Editing a nanobody against LptE

The target was the LPS-assembly lipoprotein LptE from Comamonadaceae.

Target sequence: MTRRRLLRAAAATLAAPLLAACGFQLRQAPQFAFKTIVLAMPATALAVELRRQLEGAERVRVLLPGAAGADQADVILESPGEQRERTVVSVTATGEVREFQLRIRLRFRLRTPEGRELLPMSEIQRQIDQSYSESAALSKEQEALMLYQNMQSDVVQQLMRRLATIKI

Starting nanobody, numbered sequentially along the chain: QVQLQESGGGLVQAGGSLRLSCAASGSTLSDYLVGWYRQAPGKQRELVAVIVGRATNYADSVKGRFTISRDNAKNTVYLQMDSLRPEDTAVYYCNARNYLSLGQSYWGQGTQVTVSS

Backbone model:
Amino acid sequence: MTRRRLLRAAAATLAAPLLAACGFQLRQAPQFAFKTIVLAMPATALAVELRRQLEGAERVRVLLPGAAGADQADVILESPGEQRERTVVSVTATGEVREFQLRIRLRFRLRTPEGRELLPMSEIQRQIDQSYSESAALSKEQEALMLYQNMQSDVVQQLMRRLATIKI
Amino acid sequence: QVQLQESGGGLVQAGGSLRLSCAASGSTLSDYLVGWYRQAPGKQRELVAVIVGRATNYADSVKGRFTISRDNAKNTVYLQMDSLRPEDTAVYYCNARNYLSLGQSYWGQGTQVTVSS
Repeated sequence: MTRRRLLRAAAATLAAPLLAACGFQLRQAPQFAFKTIVLAMPATALAVELRRQLEGAERVRVLLPGAAGADQADVILESPGEQRERTVVSVTATGEVREFQLRIRLRFRLRTPEGRELLPMSEIQRQIDQSYSESAALSKEQEALMLYQNMQSDVVQQLMRRLATIKI
Repeated sequence: QVQLQESGGGLVQAGGSLRLSCAASGSTLSDYLVGWYRQAPGKQRELVAVIVGRATNYADSVKGRFTISRDNAKNTVYLQMDSLRPEDTAVYYCNARNYLSLGQSYWGQGTQVTVSS
């Protein structure tokens, strides 16, 4: 019987509780320093998803501009809405489109109702290359919709993370 | 309607250079896939070079010798042809097609390039 067999058995028993404690006992979802937020942005698909994510957070209420209590909200998020772009990045020697770059961009800023800047005008963007075939255009169009939806969700999640860093 | 006008063809000795121009009117070429095609006597028309956005491609027979480019301010696509060979002799045509709607295509009337040995 070697000391290495005893050490391996002891290490195994000590590791199990540590994994459980780290994995399950940390944390509810990130909380925001604000309880009320005005979404001063167009009612786009991204804005709808952002509102849903914010309303799912504990103790956050989302308001539109001009709603009751909006002038007393904790923060105001301002944005012109997202931009979606599709550009060709490669073409075959036979003159067919081979790849698109799909991009989504969101510019935004955060302030208090009194005008104090909490986040300066900033941009979040995501992009992905999509392989393309003109003979499969309909299925590639449906794929592009799915890719845009995935990128939109990534943008919303990054925005949520930025909002979670706000103090006051 | 897009109207295309080619220019810059002519007679040149082997090893020489020419620059073809394809000027567009009636619409901007920014949304179009623009190709240079050529047709030698007794042969089928073949794609030589293509540009769309920043993407380019070339036929194997012209890679490293021909360069396609675009000047959006002039609404013009160019084909710089260097190291010309007698087998490059053909009528060169510009074609623009809208790759977003597929199937709409416009042709110029062509410009003759003759490369003497």

All structures and binding effects here were computed by a model that predicts and evaluates interfaces, and none was measured.

Round 1 tried V50R in the nanobody's CDR2, where the valine rested against target V91 and G95. The edit was predicted to diminish binding and was dropped. The model could not place the variant with confidence, so there were no new contacts to read. A long, charged arginine was probably a poor substitute for a small side chain on this nonpolar spot.

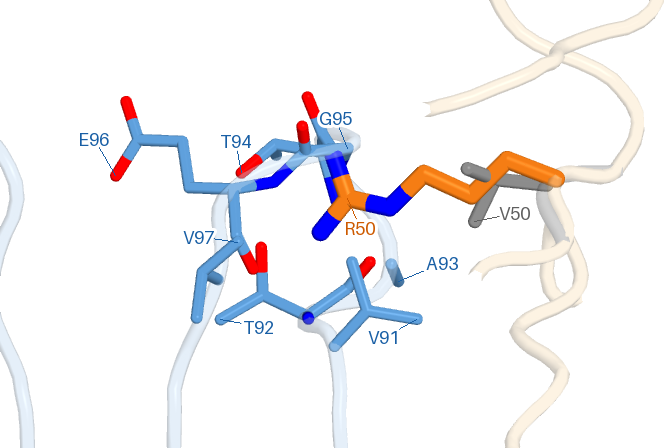
V50R overlaid on the earlier pose near target V91 and G95, with the old side chain gray, the new one orange and target residues blue. In every panel, a dashed line is a polar contact in that particular model; the text counts only contacts that most of the models share.

Round 2 made Y99K in CDR3. The tyrosine lay against a hydrophobic patch formed by target V88, V97 and F100. By the model, the lysine variant was less likely to bind, and it was set aside. Its position on the target was uncertain, but covering a charged amine with greasy side chains is costly, which may explain the result.

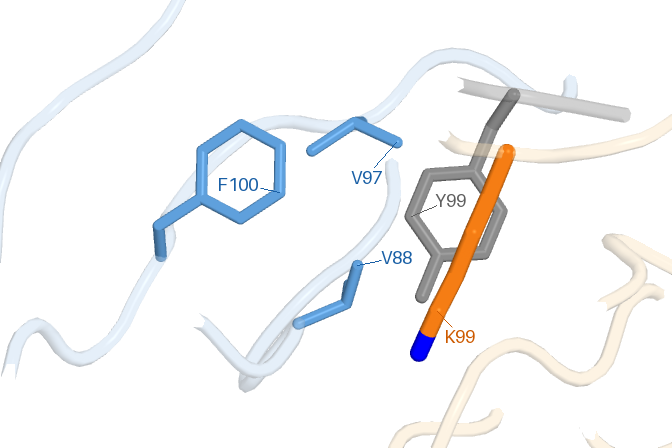
Y99K overlaid on the earlier pose, with target V88, V97 and F100.

Round 3 combined V50T/T56L in CDR2. V50 contacted target V91 and G95, while T56 only grazed V91. The pair was predicted to diminish binding, so the starting design stayed. Again no reliable pose emerged. Added polarity at 50 could have hurt, though the effect could equally have come from the leucine at 56.

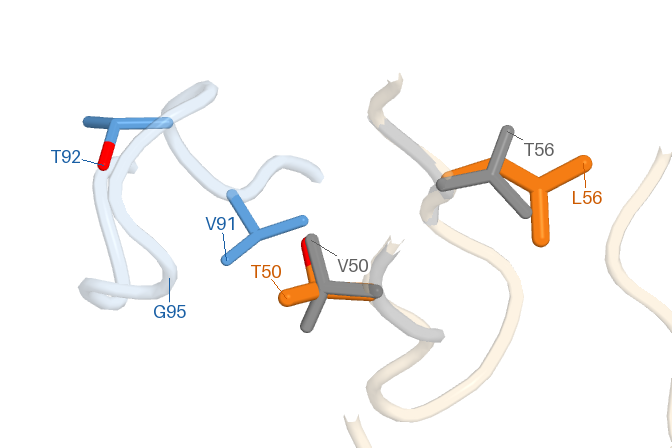
V50T/T56L overlaid on the earlier pose, with target V91, T92 and G95.

Round 4 tested L33V in CDR1, where the leucine brushed target V91, G95 and V97. This variant was more likely to bind, by the model, and became the best design so far. The valine itself made only faint contact with G95 and V97. The gains were in CDR2, where the nanobody's R54 now lay against target T87, formed a backbone-to-backbone hydrogen bond with V88 and hydrogen bonded to Q101. The smaller residue may have helped indirectly, by letting CDR2 settle against the target's strand.

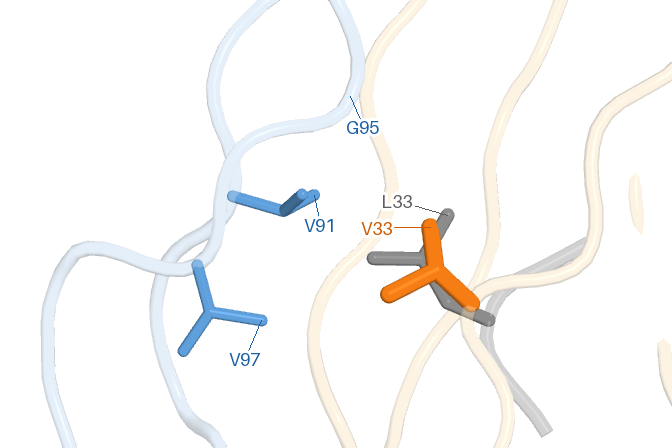
L33V with target V91, G95 and V97.

Round 5 introduced Y99V/L100W in CDR3. Y99 covered target V88, V97 and F100, whereas L100 hardly reached target R86. Together the edits were predicted to boost binding, and both were carried forward. V99 sat against target R86 and V88 and used its backbone to hydrogen bond with R86. W100 spread over target R84, E85, R86 and Y148. The nanobody's L102 also gained contacts with target V97, F100 and Y132, while R54 lost those from the previous round.

A broad indole ring suits the aliphatic stems of charged residues and a neighboring tyrosine, and removing the bulk at 99 may have opened the hydrophobic patch to L102. Neither edit was tested alone, so the credit belongs to the pair.

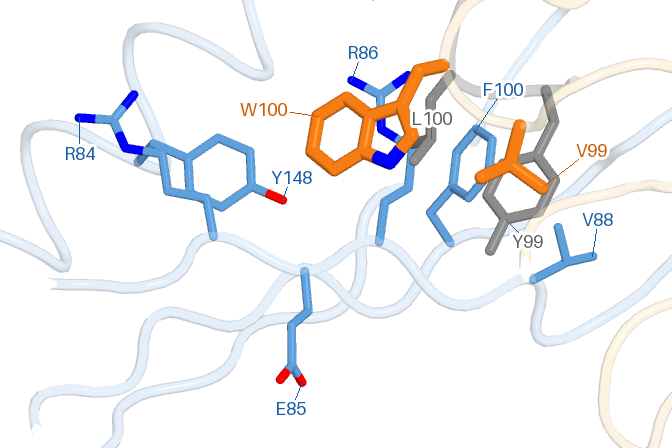
Y99V/L100W with the old binder overlaid on the new pose, near target R84, E85, R86, V88, F100 and Y148.

Round 6 tried the reversal V33L. At this stage the valine skimmed target V88, G95 and V97. Predicted binding was essentially unchanged, and the best design so far kept V33. The leucine was just as marginal, brushing target V91, G95 and V97, so valine's earlier advantage apparently did not carry over to the altered CDR3.

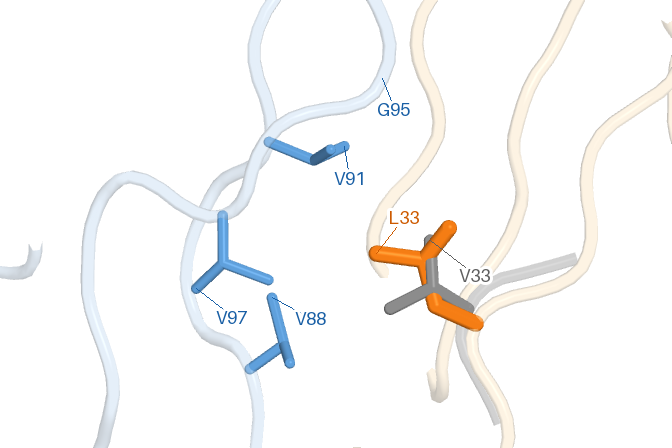
V33L with target V88, V91, G95 and V97.

Round 7 made V52T in CDR2, where the valine nestled against target V88 and V91. The model judged the threonine variant more likely to bind, and it became the best design so far. T52 kept the contact with target V88 and added a hydrogen bond to its backbone, and the nanobody's R54 returned to target T87. Threonine has nearly the shape of valine, so it could plausibly fill the same space while offering a hydroxyl to an exposed backbone group on the strand.

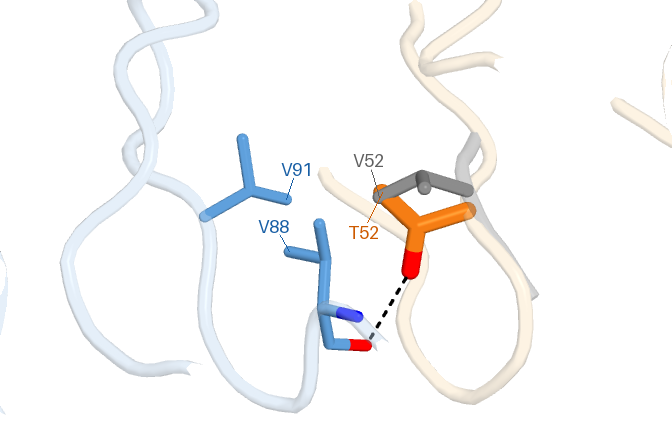
V52T with target V88 and V91.

Round 8 changed the same position with T52L, replacing the threonine that both touched target V88 and hydrogen bonded to its backbone. This was predicted to diminish binding sharply, and T52 stayed. The model found no dependable pose. Losing the hydroxyl was unlikely to be the whole cause, since valine had been tolerated without one. Leucine was probably also too large for the site.

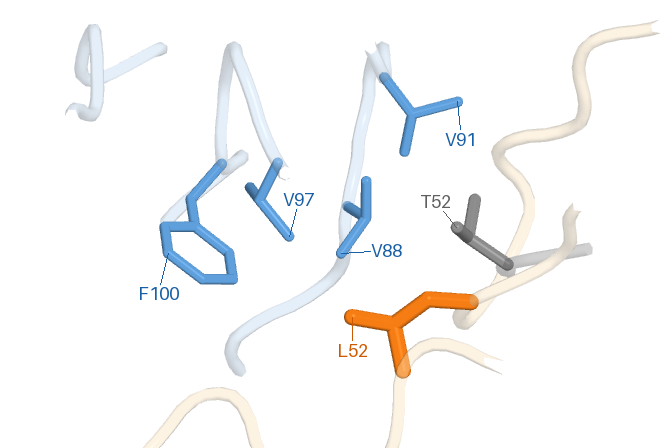
T52L with target V88, V91, V97 and F100.

Round 9 revisited V33L, now with T52 present and the valine only lightly touching target V88 and V97. The variant was about as likely to bind as before, by the model, and was not adopted. L33 did make firmer contact with target V88 and V91, and the nanobody's N57 gained contact with V91, but its V99 came away from target F100. Those changes may simply have cancelled out.

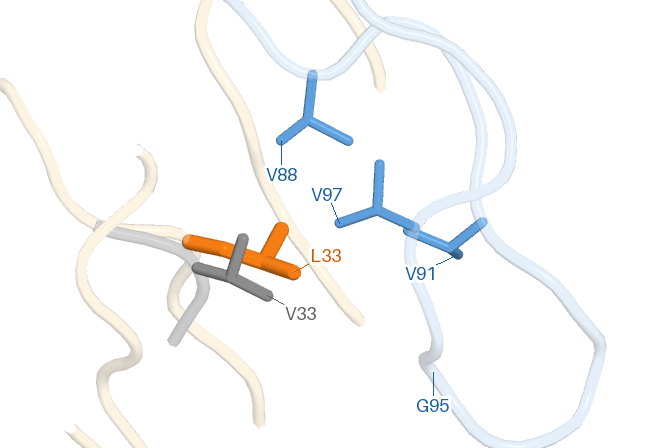
V33L in the T52 background, with target V88, V91, G95 and V97.

Round 10 tested A55R in CDR2. The alanine made only glancing contact with the target stretch from V88 to V91. The model predicted that the arginine would diminish binding, so it was dropped. R55 lay against target T87 and V89, and other contacts appeared, including a hydrogen bond from the nanobody's N57 to the backbone of target V89. However, T52 lost its hydrogen bond to target V88, framework residue L47 left target T94, and R54 left target T87. Accommodating the long side chain seems to have traded established contacts for less useful ones.

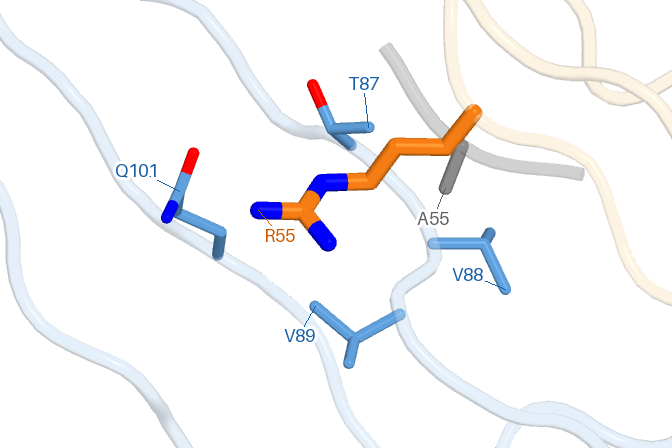
A55R with the old binder overlaid on the new pose, near target T87, V88, V89 and Q101.

Round 11 paired W100R/L102F in CDR3. W100 covered target R84, E85, R86 and Y148, and L102 sat among target V97, F100, Y132 and E134. By the model, this variant was far less likely to bind, and it was discarded. It could not be positioned reliably. An arginine at 100 would give up the indole and bring positive charge near two target arginines, while phenylalanine might crowd the site at 102. Either or both could have been responsible.

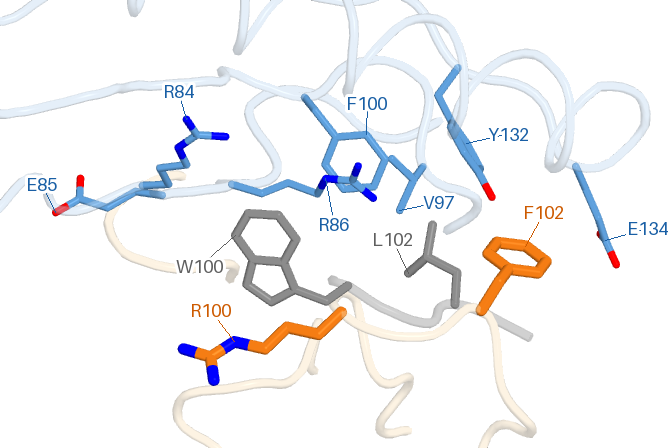
W100R/L102F with target R84, E85, R86, V97, F100, Y132 and E134.

Round 12 brought in V33L/A55G/N57H/G103S, spread across the three CDRs. V33 grazed target V88 and V97, and A55 grazed V88 through V91. N57 hydrogen bonded to the backbone of target V91 and touched T92 and A93, while G103 had no lasting contact. The combination was predicted to boost binding, and all four edits entered the best design so far.

L33 now pressed against target V88 and V91, and H57 against V91. Neither G55 nor S103 held a steady contact. The hydrogen bond at 57 was gone, as was one from the nanobody's R97 to the backbone of target G95. Better coverage of V91, or a CDR2 turn eased by glycine, might have helped, but the contacts do not clearly explain the gain. Since V33L alone had been neutral, the other edits probably contributed.

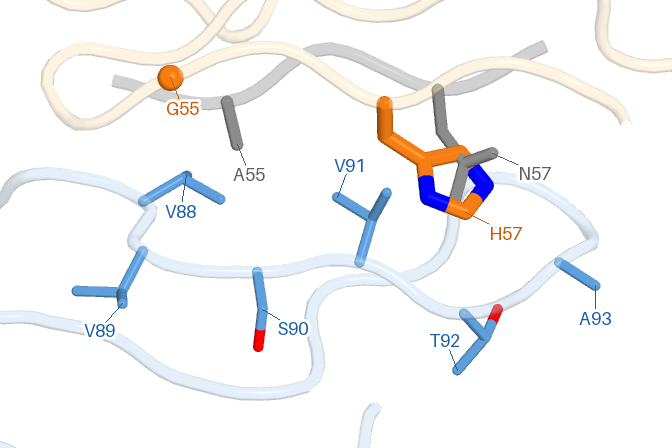
The A55G and N57H edits with target residues V88 through A93.

Round 13 tried L33I/T52S/V99M/W100F. L33 contacted target V88 and V91, T52 touched and hydrogen bonded to V88, V99 did the same with R86, and W100 covered R84, E85, R86 and Y148. The set was predicted to diminish binding greatly, and none of it was kept.

The nanobody shifted on the target. I33 moved to target R86 and F100, S52 hydrogen bonded along R86 to V88, and M99 lay against E85 and R86. The new phenylalanine at 100 reached only target R84 and Y148. L47 and V50 traded their partners for target V91 and V88, respectively, and the nanobody's R54 left target V89 and approached the like charge of target R105. These individually conservative edits seem to have moved the interface out of register, though no single one could be blamed.

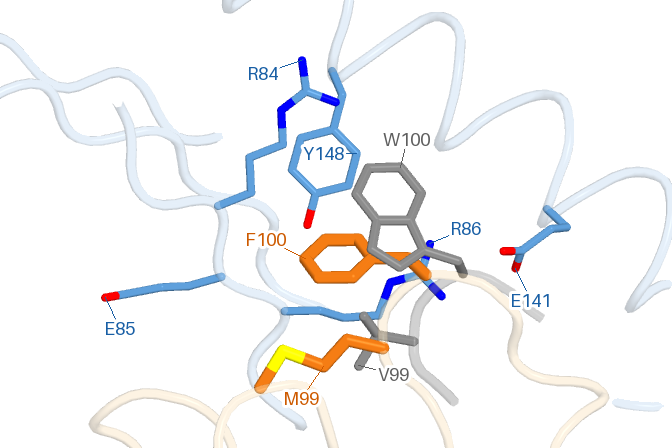
The V99M and W100F edits with the old binder overlaid on the new pose, near target R84, E85, R86, E141 and Y148.

Round 14 combined R54G/L102F. In CDR2, R54 rested on target V89, and in CDR3, L102 contacted target V97, F100, Y132 and E134. The variant came out much less likely to bind, by the model, and was rejected. F102 retained the same partners, and G54 formed a backbone-to-backbone hydrogen bond with target V88, so the contacts hardly account for so large a drop. A looser CDR2 or a strained fit of the ring were both possible.

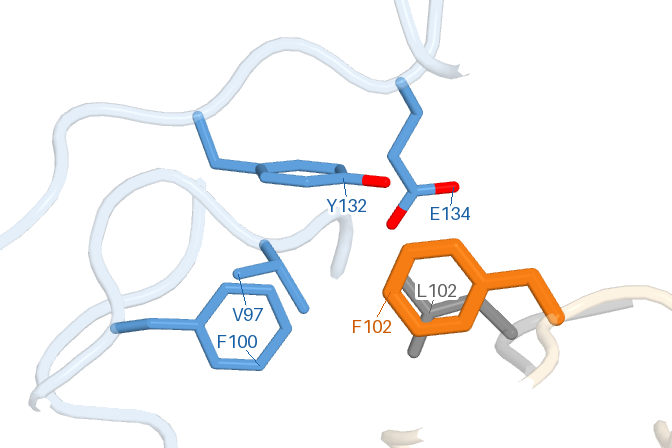
The L102F edit with target V97, F100, Y132 and E134.

Round 15 made the single edit L102A, shortening the leucine that sat among target V97, F100, Y132 and E134. A large loss of binding was predicted, and L102 stayed. The alanine reached only target Y132, and over in CDR2, T52 lost its hydrogen bond to target V88. This suggested that the leucine both filled a largely hydrophobic site and steadied the wider interface.

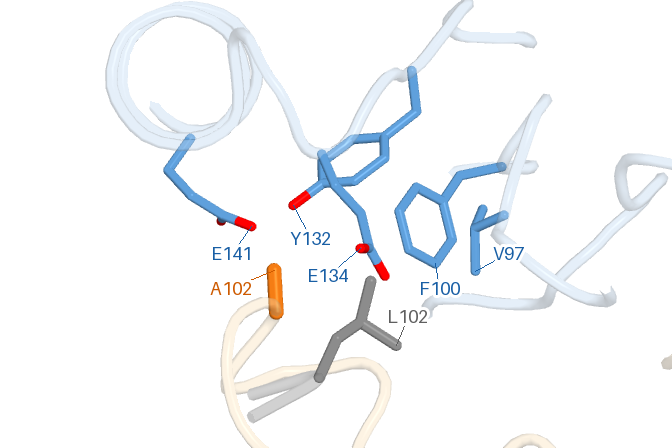
L102A with target V97, F100, Y132, E134 and E141.

The overall best was the round 12 design, which was far more likely to bind than the starting nanobody, by the model, and had a confidently predicted interface. It carried V52T/A55G/N57H/Y99V/L100W/G103S, with position 33 back at its original leucine.

Final sequence: QVQLQESGGGLVQAGGSLRLSCAASGSTLSDYLVGWYRQAPGKQRELVAVITGRGTHYADSVKGRFTISRDNAKNTVYLQMDSLRPEDTAVYYCNARNVWSLSQSYWGQGTQVTVSS

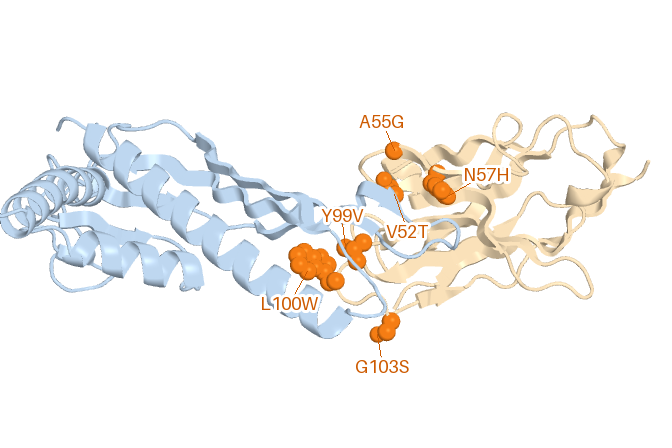
The final complex, with the target pale blue, the nanobody pale orange and side chains that differ from the start shown as orange spheres.

For this target, the predictions favor a binder that follows the strand from R84 to V91 and covers the nonpolar surface beside it. In CDR3, they favor a leucine-sized hydrophobe at 102 against target V97, F100 and Y132, together with a compact valine at 99 and a broad tryptophan at 100 over target R84 to R86 and Y148. In CDR2, they favor threonine at 52, small enough to fit and able to bond to the backbone of target V88, and a small residue at 55. The best model also had binder L33, V50 and H57 around target V91, binder L47 on target T94 and G95, and a salt bridge from binder R97 to target E134, although L47 and R97 were never edited.

The predictions argue against long, positively charged residues at binder positions 50, 55 and 99, extra bulk at 52 and truncation at 102. Replacing W100 or R54, or putting phenylalanine at 102, also fared badly in the model, but only in combinations, so those warnings are less certain.